# Editing a minibinder against an FCD domain-containing protein

The target, an FCD domain-containing protein from Actinomycetes: MAERPVRGGGREGHAPPGWPAEVRPPGAPDWERTAVGWLLDLCPPDYRAYEVLRRHPAVLARFAAVHVEAAVEGARRGLAHAREDLRDVVPPEALEAAVQAYEREGARLLATGRAVLLVEQALRGGRFVPRL

The starting binder, 67 residues long: GEEERRRRMIEIIRMMIEIIIQLRQIRERRKRRGRNGDPEENEEDANLWFELVQRFLDLMAELEELQ

Predicted complex (target, then binder):
Amino acid sequence: MAERPVRGGGREGHAPPGWPAEVRPPGAPDWERTAVGWLLDLCPPDYRAYEVLRRHPAVLARFAAVHVEAAVEGARRGLAHAREDLRDVVPPEALEAAVQAYEREGARLLATGRAVLLVEQALRGGRFVPRL
Amino acid sequence: GEEERRRRMIEIIRMMIEIIIQLRQIRERRKRRGRNGDPEENEEDANLWFELVQRFLDLMAELEELQ
């Protein structure tokens, strides 16, 4: 058995900061398929029924970006109105937990949205090859 | 060179810490306002919260580029 050291961080496999862990680095073999799978997982399940999204990953990425941006706005509005919406519905400790859940969800969604934009940029660059 | 890169990294970390302090200050003043706090102030703080998190993520990305 010949054991070779695993090369960390491969030259070809470099991903920019914020790249989603679920997607292989841009340019890696089959990275676009992993991108499509991840983008569909972010979106409502019905997006899988739209052939244009499956056939054109950059269109799917655009749909996912819009969807995540709407979710960010939802989390922002939720955070802004949580005390008014819930103060007469739940005990104070549950209200505080809900506020913290909006905060956590908002931060997660912002990071996700940035990751989607990076994937979209790579998908669009993969279709435009600079002349040599 | 490397000394300049190290100085920039330290500066970024300091800015990220300042953002964390501001995020905690938002949470603290929201608690002081209580469950009947002014809705306009709650909305302003929510806007600022999201703005600060965005800035934190930008700084994190820059820090990773320098490493």
């Amino acid at each position: 058995m010949a054991e070779r050291p695993v090369r960390g961080g491969g030259r070809e496999g470099h991903a920019p900061p914020g790249w989603p862990a679920e997607v292989r680095p841009p340019g890696a073999p089959d990275w676009e398929r992993t991108a499509v799978g991840w983008l569909l997982d972010l979106c409502p399940p019905d997006y899988r029924a739209y052939e244009v999204l499956r056939r054109h990953p950059a269109v799917l990425a655009r749909f996912a970006a819009v969807h995540v941006e709407a979710a960010v706005e939802g989390a922002r509005r939720g955070l802004a109105h949580a005390r008014e919406d819930l103060r007469d519905v739940v005990p104070p400790e549950a209200l505080e937990a809900a506020v913290q859940a909006y905060e956590r969800e908002g931060a997660r969604l912002l990071a996700t949205g940035r990751a989607v934009l990076l994937v979209e940029q790579a998908l669009r660059g993969g279709r435009f090859v600079p002349r040599l | 060179g490397e000394e300049e890169r190290r100085r920039r990294m330290i500066e970024i970390i300091r800015m990220m810490i300042e953002i964390i302090i501001q995020l905690r200050q938002i949470r603290e003043r929201r608690k002081r306002r209580g469950r009947n706090g002014d809705p306009e102030e709650n909305e302003e703080d929510a806007n600022l919260w999201f703005e600060l998190v965005q800035r934190f993520l930008d700084l994190m990305a820059e820090l990773e580029e320098l490493q």

The site lies mainly on target helices, where V72, A75, L79, G106 and L110 form a nonpolar surface among charged R76, R83, E96, E103 and R114. Target loops add R87, P16, P17 and F128 to P130. The binder presents two helices and their connecting loop.

All structures and effects here come from a prediction model, not from measurement, and real binding may differ. Each design edits the baseline, the best binder so far. Residues are the binder's unless marked as the target's.

## R to M at position 30, F to G at position 50, A to K at position 61

Problem: What do these edits across both helices do?

Solution: The design scores far below the baseline, and the model cannot place it reliably. Glycine removes the F50 ring that rests on target V72, A75, R76, L79, G106 and L110, and it also tends to destabilize helices. That is a likely cause, though the three edits are not separated.

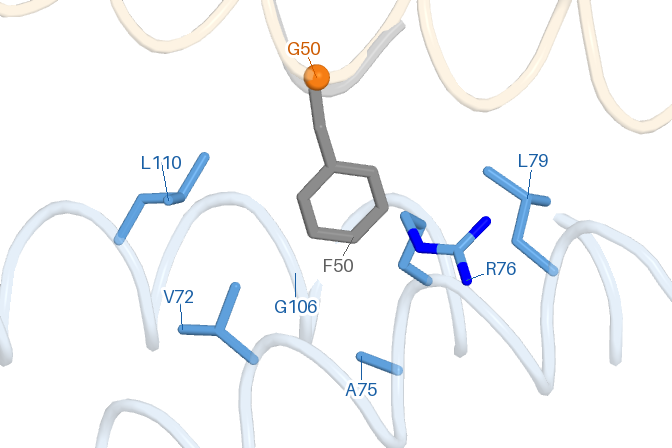
F (gray) to G (orange) at position 50, overlaid on the baseline pose, with target V72, L79 and L110 in blue. Here and below, any dashes link polar atoms that lie close in one sampled model; the description keeps to bonds found in a majority of the models.

## R to V at position 35, E to W at position 65

Problem: How does replacing two charges with hydrophobic groups fare?

Solution: The pair is predicted to boost binding, and both edits enter the baseline. In the loop, V35 gives up a salt bridge to target D88, keeps the backbone hydrogen bond to target R87 and meets target L95. Near the end of helix 2, E65 touches only target P17, while W65 also covers target P16 and F128 to R131. Aromatic rings suit proline-rich surfaces, which may explain part of the gain.

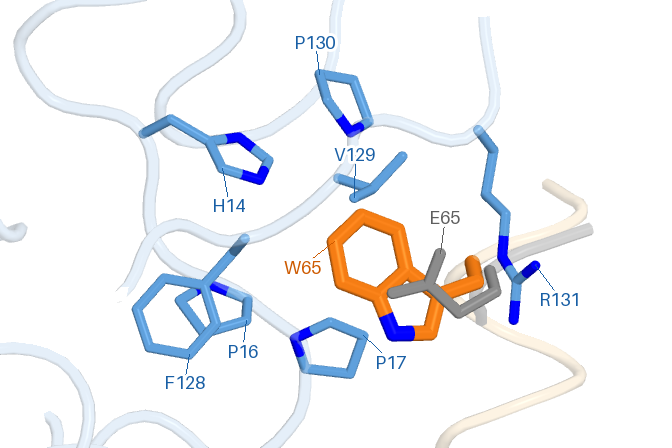
E to W at position 65, with target P16, P17 and F128 to R131.

## Q to D at position 54, W to E at position 65

Problem: What happens with two more acids on helix 2?

Solution: The score is about level, and the baseline stays. E65 retains only target P17 and R131, while D54 gains a salt bridge and a backbone hydrogen bond to target R114, which loses its hydrogen bond with L57. Gains and losses may cancel.

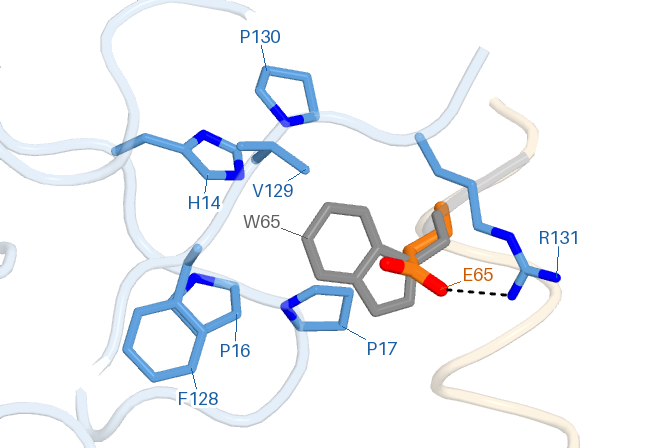
W to E at position 65, with target P16, P17 and F128 to R131.

## N to D at position 36, N to I at position 42, W to K at position 49

Problem: How do these edits to the loop and helix 2 compare?

Solution: The design is far inferior by the score, with no dependable bound arrangement. N36 and N42 only graze the target, whereas W49 lies against target L79 and E103. Losing that ring is a plausible cause, but the other edits may contribute.

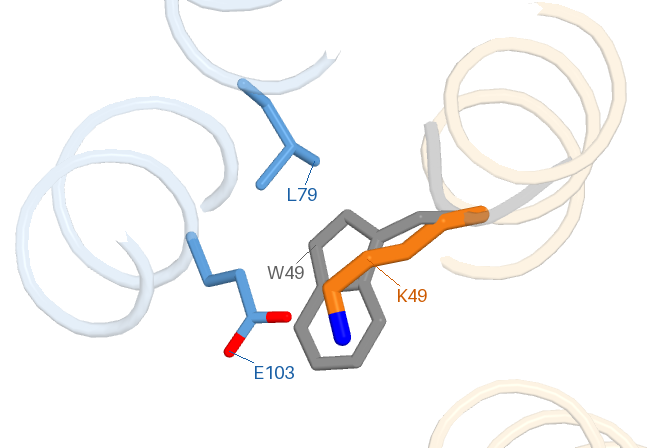
W to K at position 49, with target L79 and E103.

## F to N at position 50

Problem: What does an amide do midway along helix 2?

Solution: This edit alone is predicted to diminish binding greatly. The model finds no convincing placement for the binder. Small, polar asparagine is probably a poor substitute for a ring covering the nonpolar surface around target V72, L79 and L110.

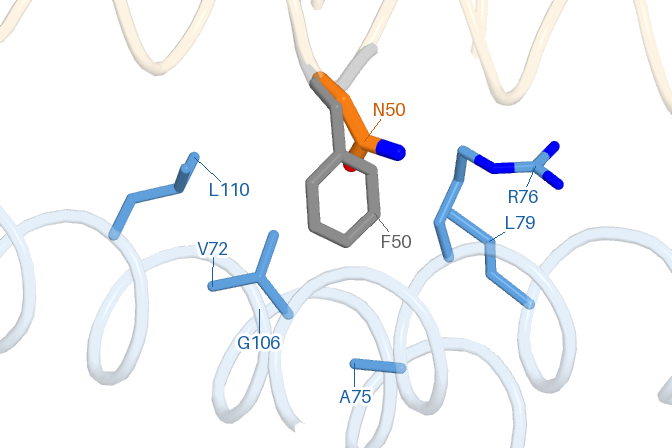
F to N at position 50, overlaid on the baseline pose, with target V72, L79 and L110.

## R to Y at position 5, R to H at position 30, A to W at position 46

Problem: What follows from adding three rings?

Solution: The design scores far below the baseline. Position 5 makes no lasting contact. H30 hydrogen-bonds to target R83 but lacks arginine's salt bridges to target E96 and E103. W46 reaches target E103 as well as L79 and A80, while W49 loses target L79, suggesting that bulk at 46 crowds its neighbor.

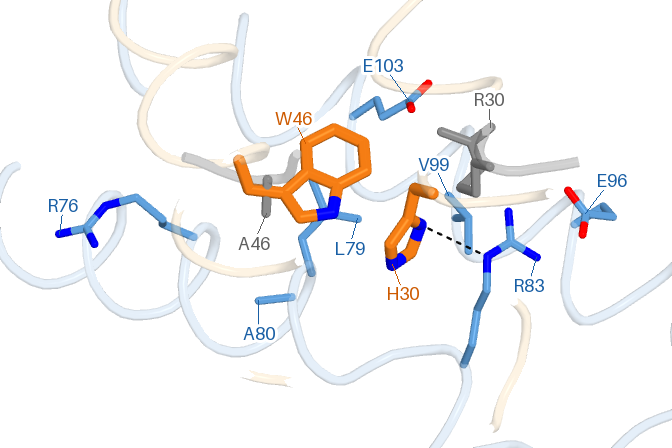
R to H at position 30 and A to W at position 46, with target L79, A80, R83 and E103.

## Q to D at position 54, D to E at position 58, A to I at position 61

Problem: How does reworking successive turns of helix 2 turn out?

Solution: The design is superior by the score, and all three edits carry forward. D54 lies against target L110 and takes over the salt bridge to target R114 from position 58. E58 and I61 make only glancing contact. The new acid may be better placed, outweighing the loss of E43's salt bridge to target R76 and L57's hydrogen bond to target R114, but its effect is not isolated.

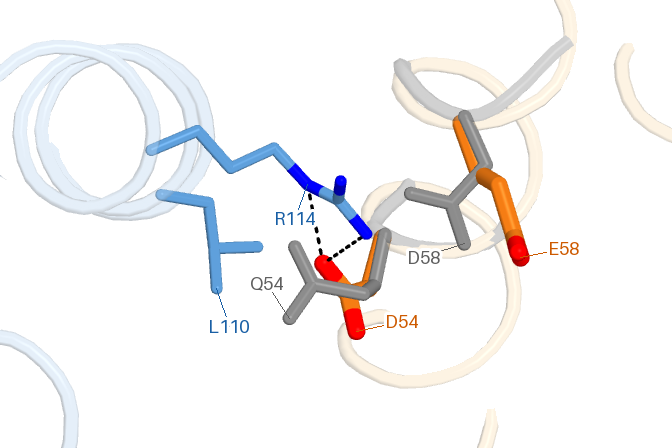
Q to D at position 54 and D to E at position 58, with target L110 and R114.

## E to F at position 64

Problem: What does a second aromatic beside W65 do?

Solution: The design is predicted to bind more weakly. Both side chains touch target P17, so the ring finds no new partner, and the contacts do not explain the decline.

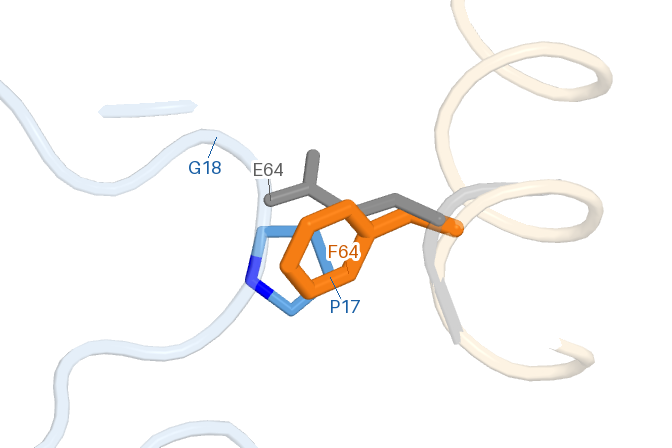
E to F at position 64, with target P17 and G18.

## R to Q at position 27, G to E at position 34, E to I at position 64

Problem: How do charge changes in both helices and the loop fare?

Solution: They score below the baseline. Q27 replaces a salt bridge to target E103 with a hydrogen bond, and I64 still touches target P17. Replacing flexible glycine may reshape the loop, since V35 loses its hydrogen bond to target R87 and its contact with target L95.

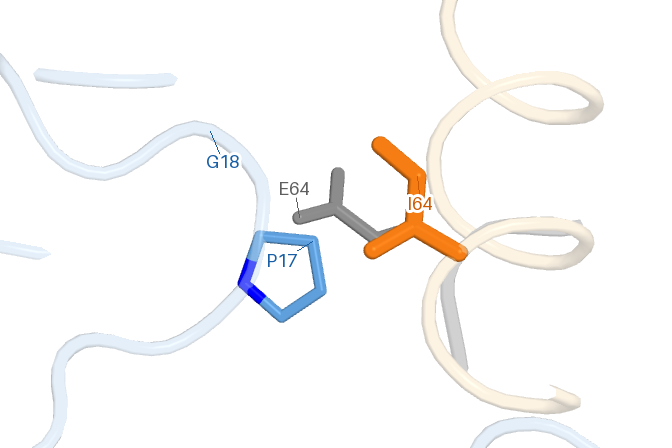
E to I at position 64, with target P17 and G18.

## V to A at position 35, E to W at position 58

Problem: What if a loop residue shrinks while a helix residue grows?

Solution: The pair is predicted to diminish binding. A35 rests on target R87 instead of L95, and W58 leans on target R114. Lost hydrophobic contact in the loop, or lost negative charge near target R114, could be responsible.

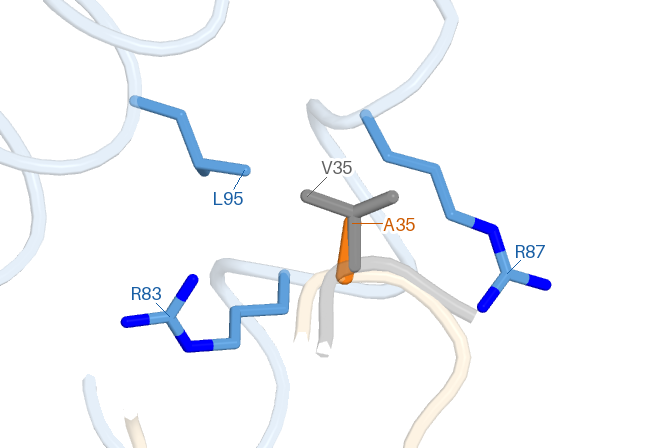
V to A at position 35, with target R83, R87 and L95.

## R to N at position 27, F to W at position 50

Problem: How does a shorter residue on helix 1 combine with a larger central ring?

Solution: The result is far inferior by the score. N27 loses the salt bridge to target E103. W50 keeps most of phenylalanine's partners but misses target L79, so its shape may fit poorly. Either edit could drive the drop.

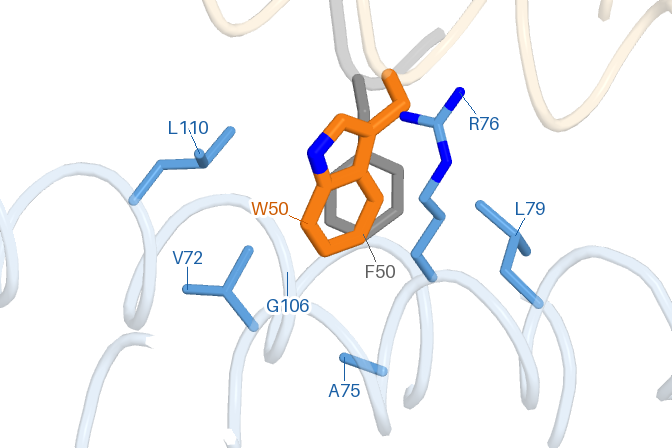
F to W at position 50, with target V72, L79 and L110.

## V to S at position 35, W to K at position 49

Problem: What happens when two hydrophobic side chains turn polar?

Solution: The design is predicted to bind more weakly. S35 loses target L95, and K49 loses target L79 while forming a salt bridge to target E103. The new charge pair apparently cannot repay the missing nonpolar contacts.

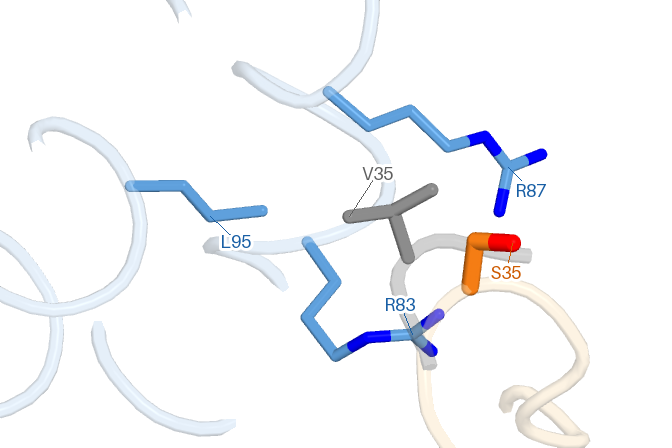
V to S at position 35, with target R83, R87 and L95.

## V to K at position 35, W to E at position 65

Problem: What does returning charge to these positions do?

Solution: It scores below the baseline. K35 lies along target R87 instead of L95, and E65 keeps target P17 but loses P16, V129 and P130. This nearly reverses the earlier paired edit and suggests that hydrophobic contact matters at one or both positions.

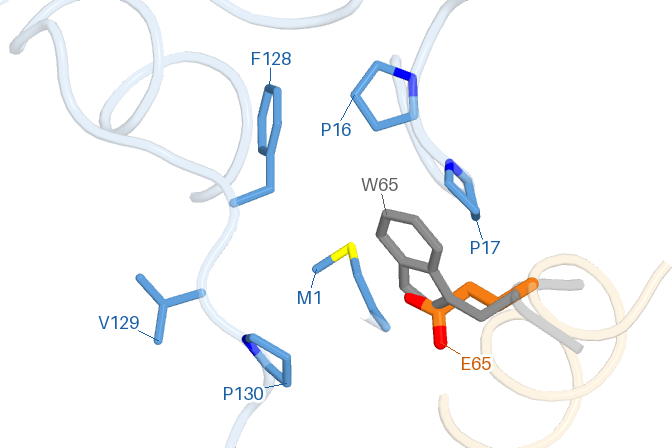
W to E at position 65, with target P16, P17, V129 and P130.

## R to M at position 30

Problem: How does this helix 1 edit fare alone?

Solution: It is predicted to boost binding and joins the baseline. R30 forms salt bridges to target E96 and E103 but sits close to the positive target R83. Neutral M30 only brushes target L79 and R83, and E43 regains its salt bridge to target R76. Relief of repulsion may outweigh the lost bridges. The result also points away from M30 as the cause of the first design's drop.

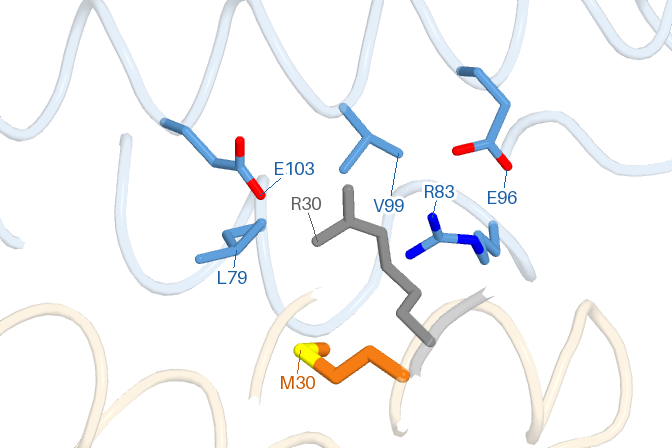
R to M at position 30, with target L79, R83, E96 and E103.

## E to Q at position 43, F to Y at position 50

Problem: What comes of neutralizing an acid and adding a hydroxyl on helix 2?

Solution: The design scores far below the baseline. Q43 loses the salt bridge to target R76. Y50 keeps the ring's contacts and hydrogen-bonds to the backbone of target A75 and R76, yet D54 and W65 lose some packing. Accommodating the hydroxyl may shift the helix, although the lost bridge could also matter.

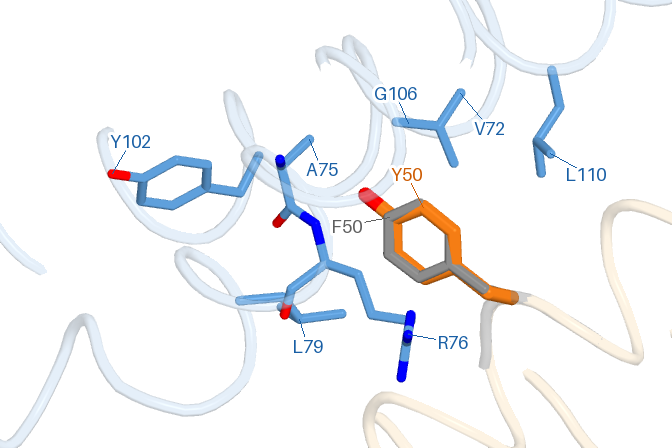
F to Y at position 50, with target A75, R76, L79 and L110.

## K to R at position 31, W to E at position 65

Problem: How does exchanging basic residues on helix 1 combine with an acid near the binder's end?

Solution: The design is inferior by the score. R31 only skims target E96, where K31 rests, and E65 keeps just P17 of the target's loop patch. E43 and N47 also lose their bonds to target R76. Uncovering the patch probably contributes.

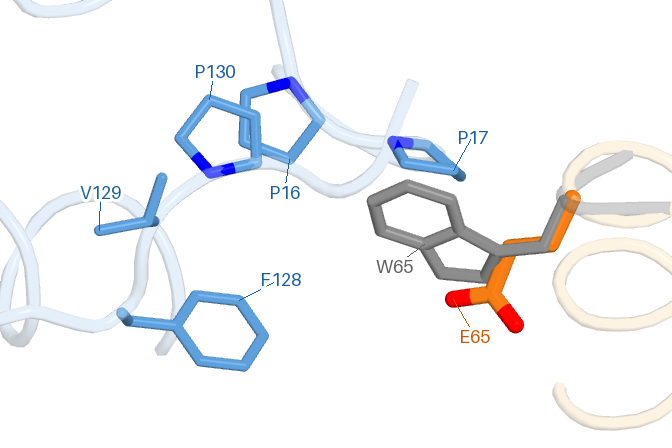
W to E at position 65, with target P16, P17 and F128 to P130.

## N to F at position 42, L to E at position 57

Problem: What if helix 2 gains one hydrophobic group and loses another?

Solution: The edits are predicted to diminish binding. F42 gains contact with target A80 and R83, but E57 gives up leucine's hold on target L110 and A111. It touches target R114 without a salt bridge, suggesting that this spot suits a nonpolar side chain.

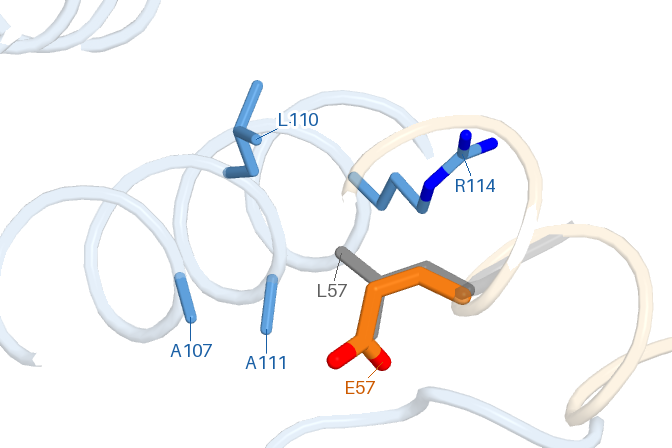
L to E at position 57, with target L110, A111 and R114.

## K to Q at position 31, V to A at position 35, W to M at position 65

Problem: How do these three neutral replacements compare?

Solution: The design is predicted to bind more weakly. Q31 still meets target E96, A35 loses target R83, and M65 reaches only target P17. Methionine is hydrophobic but may lack the breadth to span the loop patch.

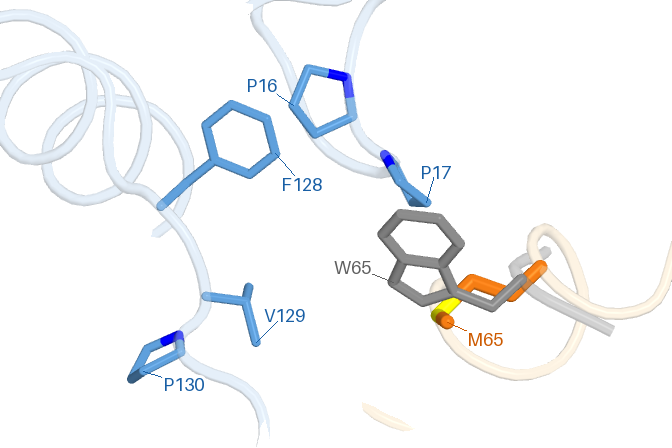
W to M at position 65, with target P16, P17 and F128 to P130.

## K to R at position 31, Q to D at position 67

Problem: What does arginine on helix 1 do alongside a terminal acid?

Solution: The score is essentially unchanged, and the baseline stays. R31 lightly touches target R83 and E96, while position 67 has no stable partner. This suggests that the earlier decline with R31 comes mainly from losing W65.

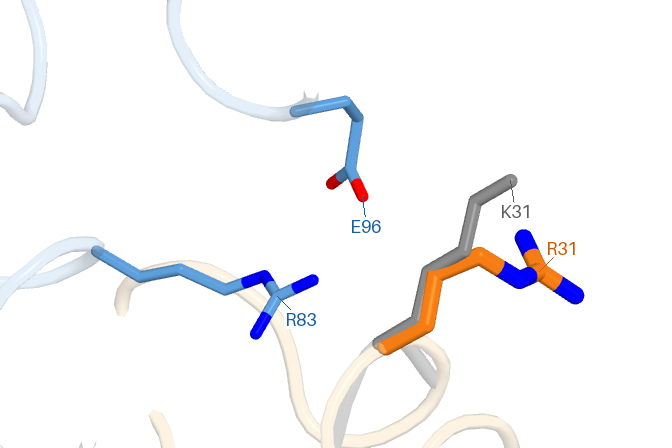
K to R at position 31, with target R83 and E96.

## What the predictions favor

The best design, which scores far above the start: GEEERRRRMIEIIRMMIEIIIQLRQIRERMKRRGVNGDPEENEEDANLWFELVDRFLELMIELEWLQ

It carries R to M at position 30, R to V at 35, Q to D at 54, D to E at 58, A to I at 61 and E to W at 65.

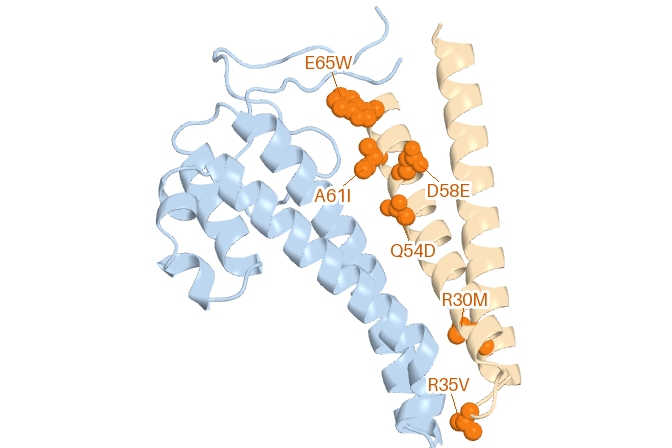
The final complex, with the target pale blue, the binder pale orange and side chains that differ from the start as orange spheres.

The predictions favor a nonpolar face on helix 2, centered on F50 against target V72, L79 and L110. Every design replacing F50 scores far lower, though only asparagine is tested alone. Small A46, aromatic W49 and aliphatic V53 and L57 complete that face. Farther out, they favor broad W65 over the target's proline-rich patch and valine at loop position 35.

Around this core, the favored charges complement the target's: R27 with target E103, E43 with target R76 and D54 with target R114. Methionine is preferred to arginine at 30, near target R83, and glutamate to phenylalanine at 64.

On evidence mostly from combined edits, the predictions argue against bulk at 46, charge at 49 or 57, and smaller side chains at 65. An added hydrogen bond or salt bridge does not reliably make up for disturbed nonpolar packing.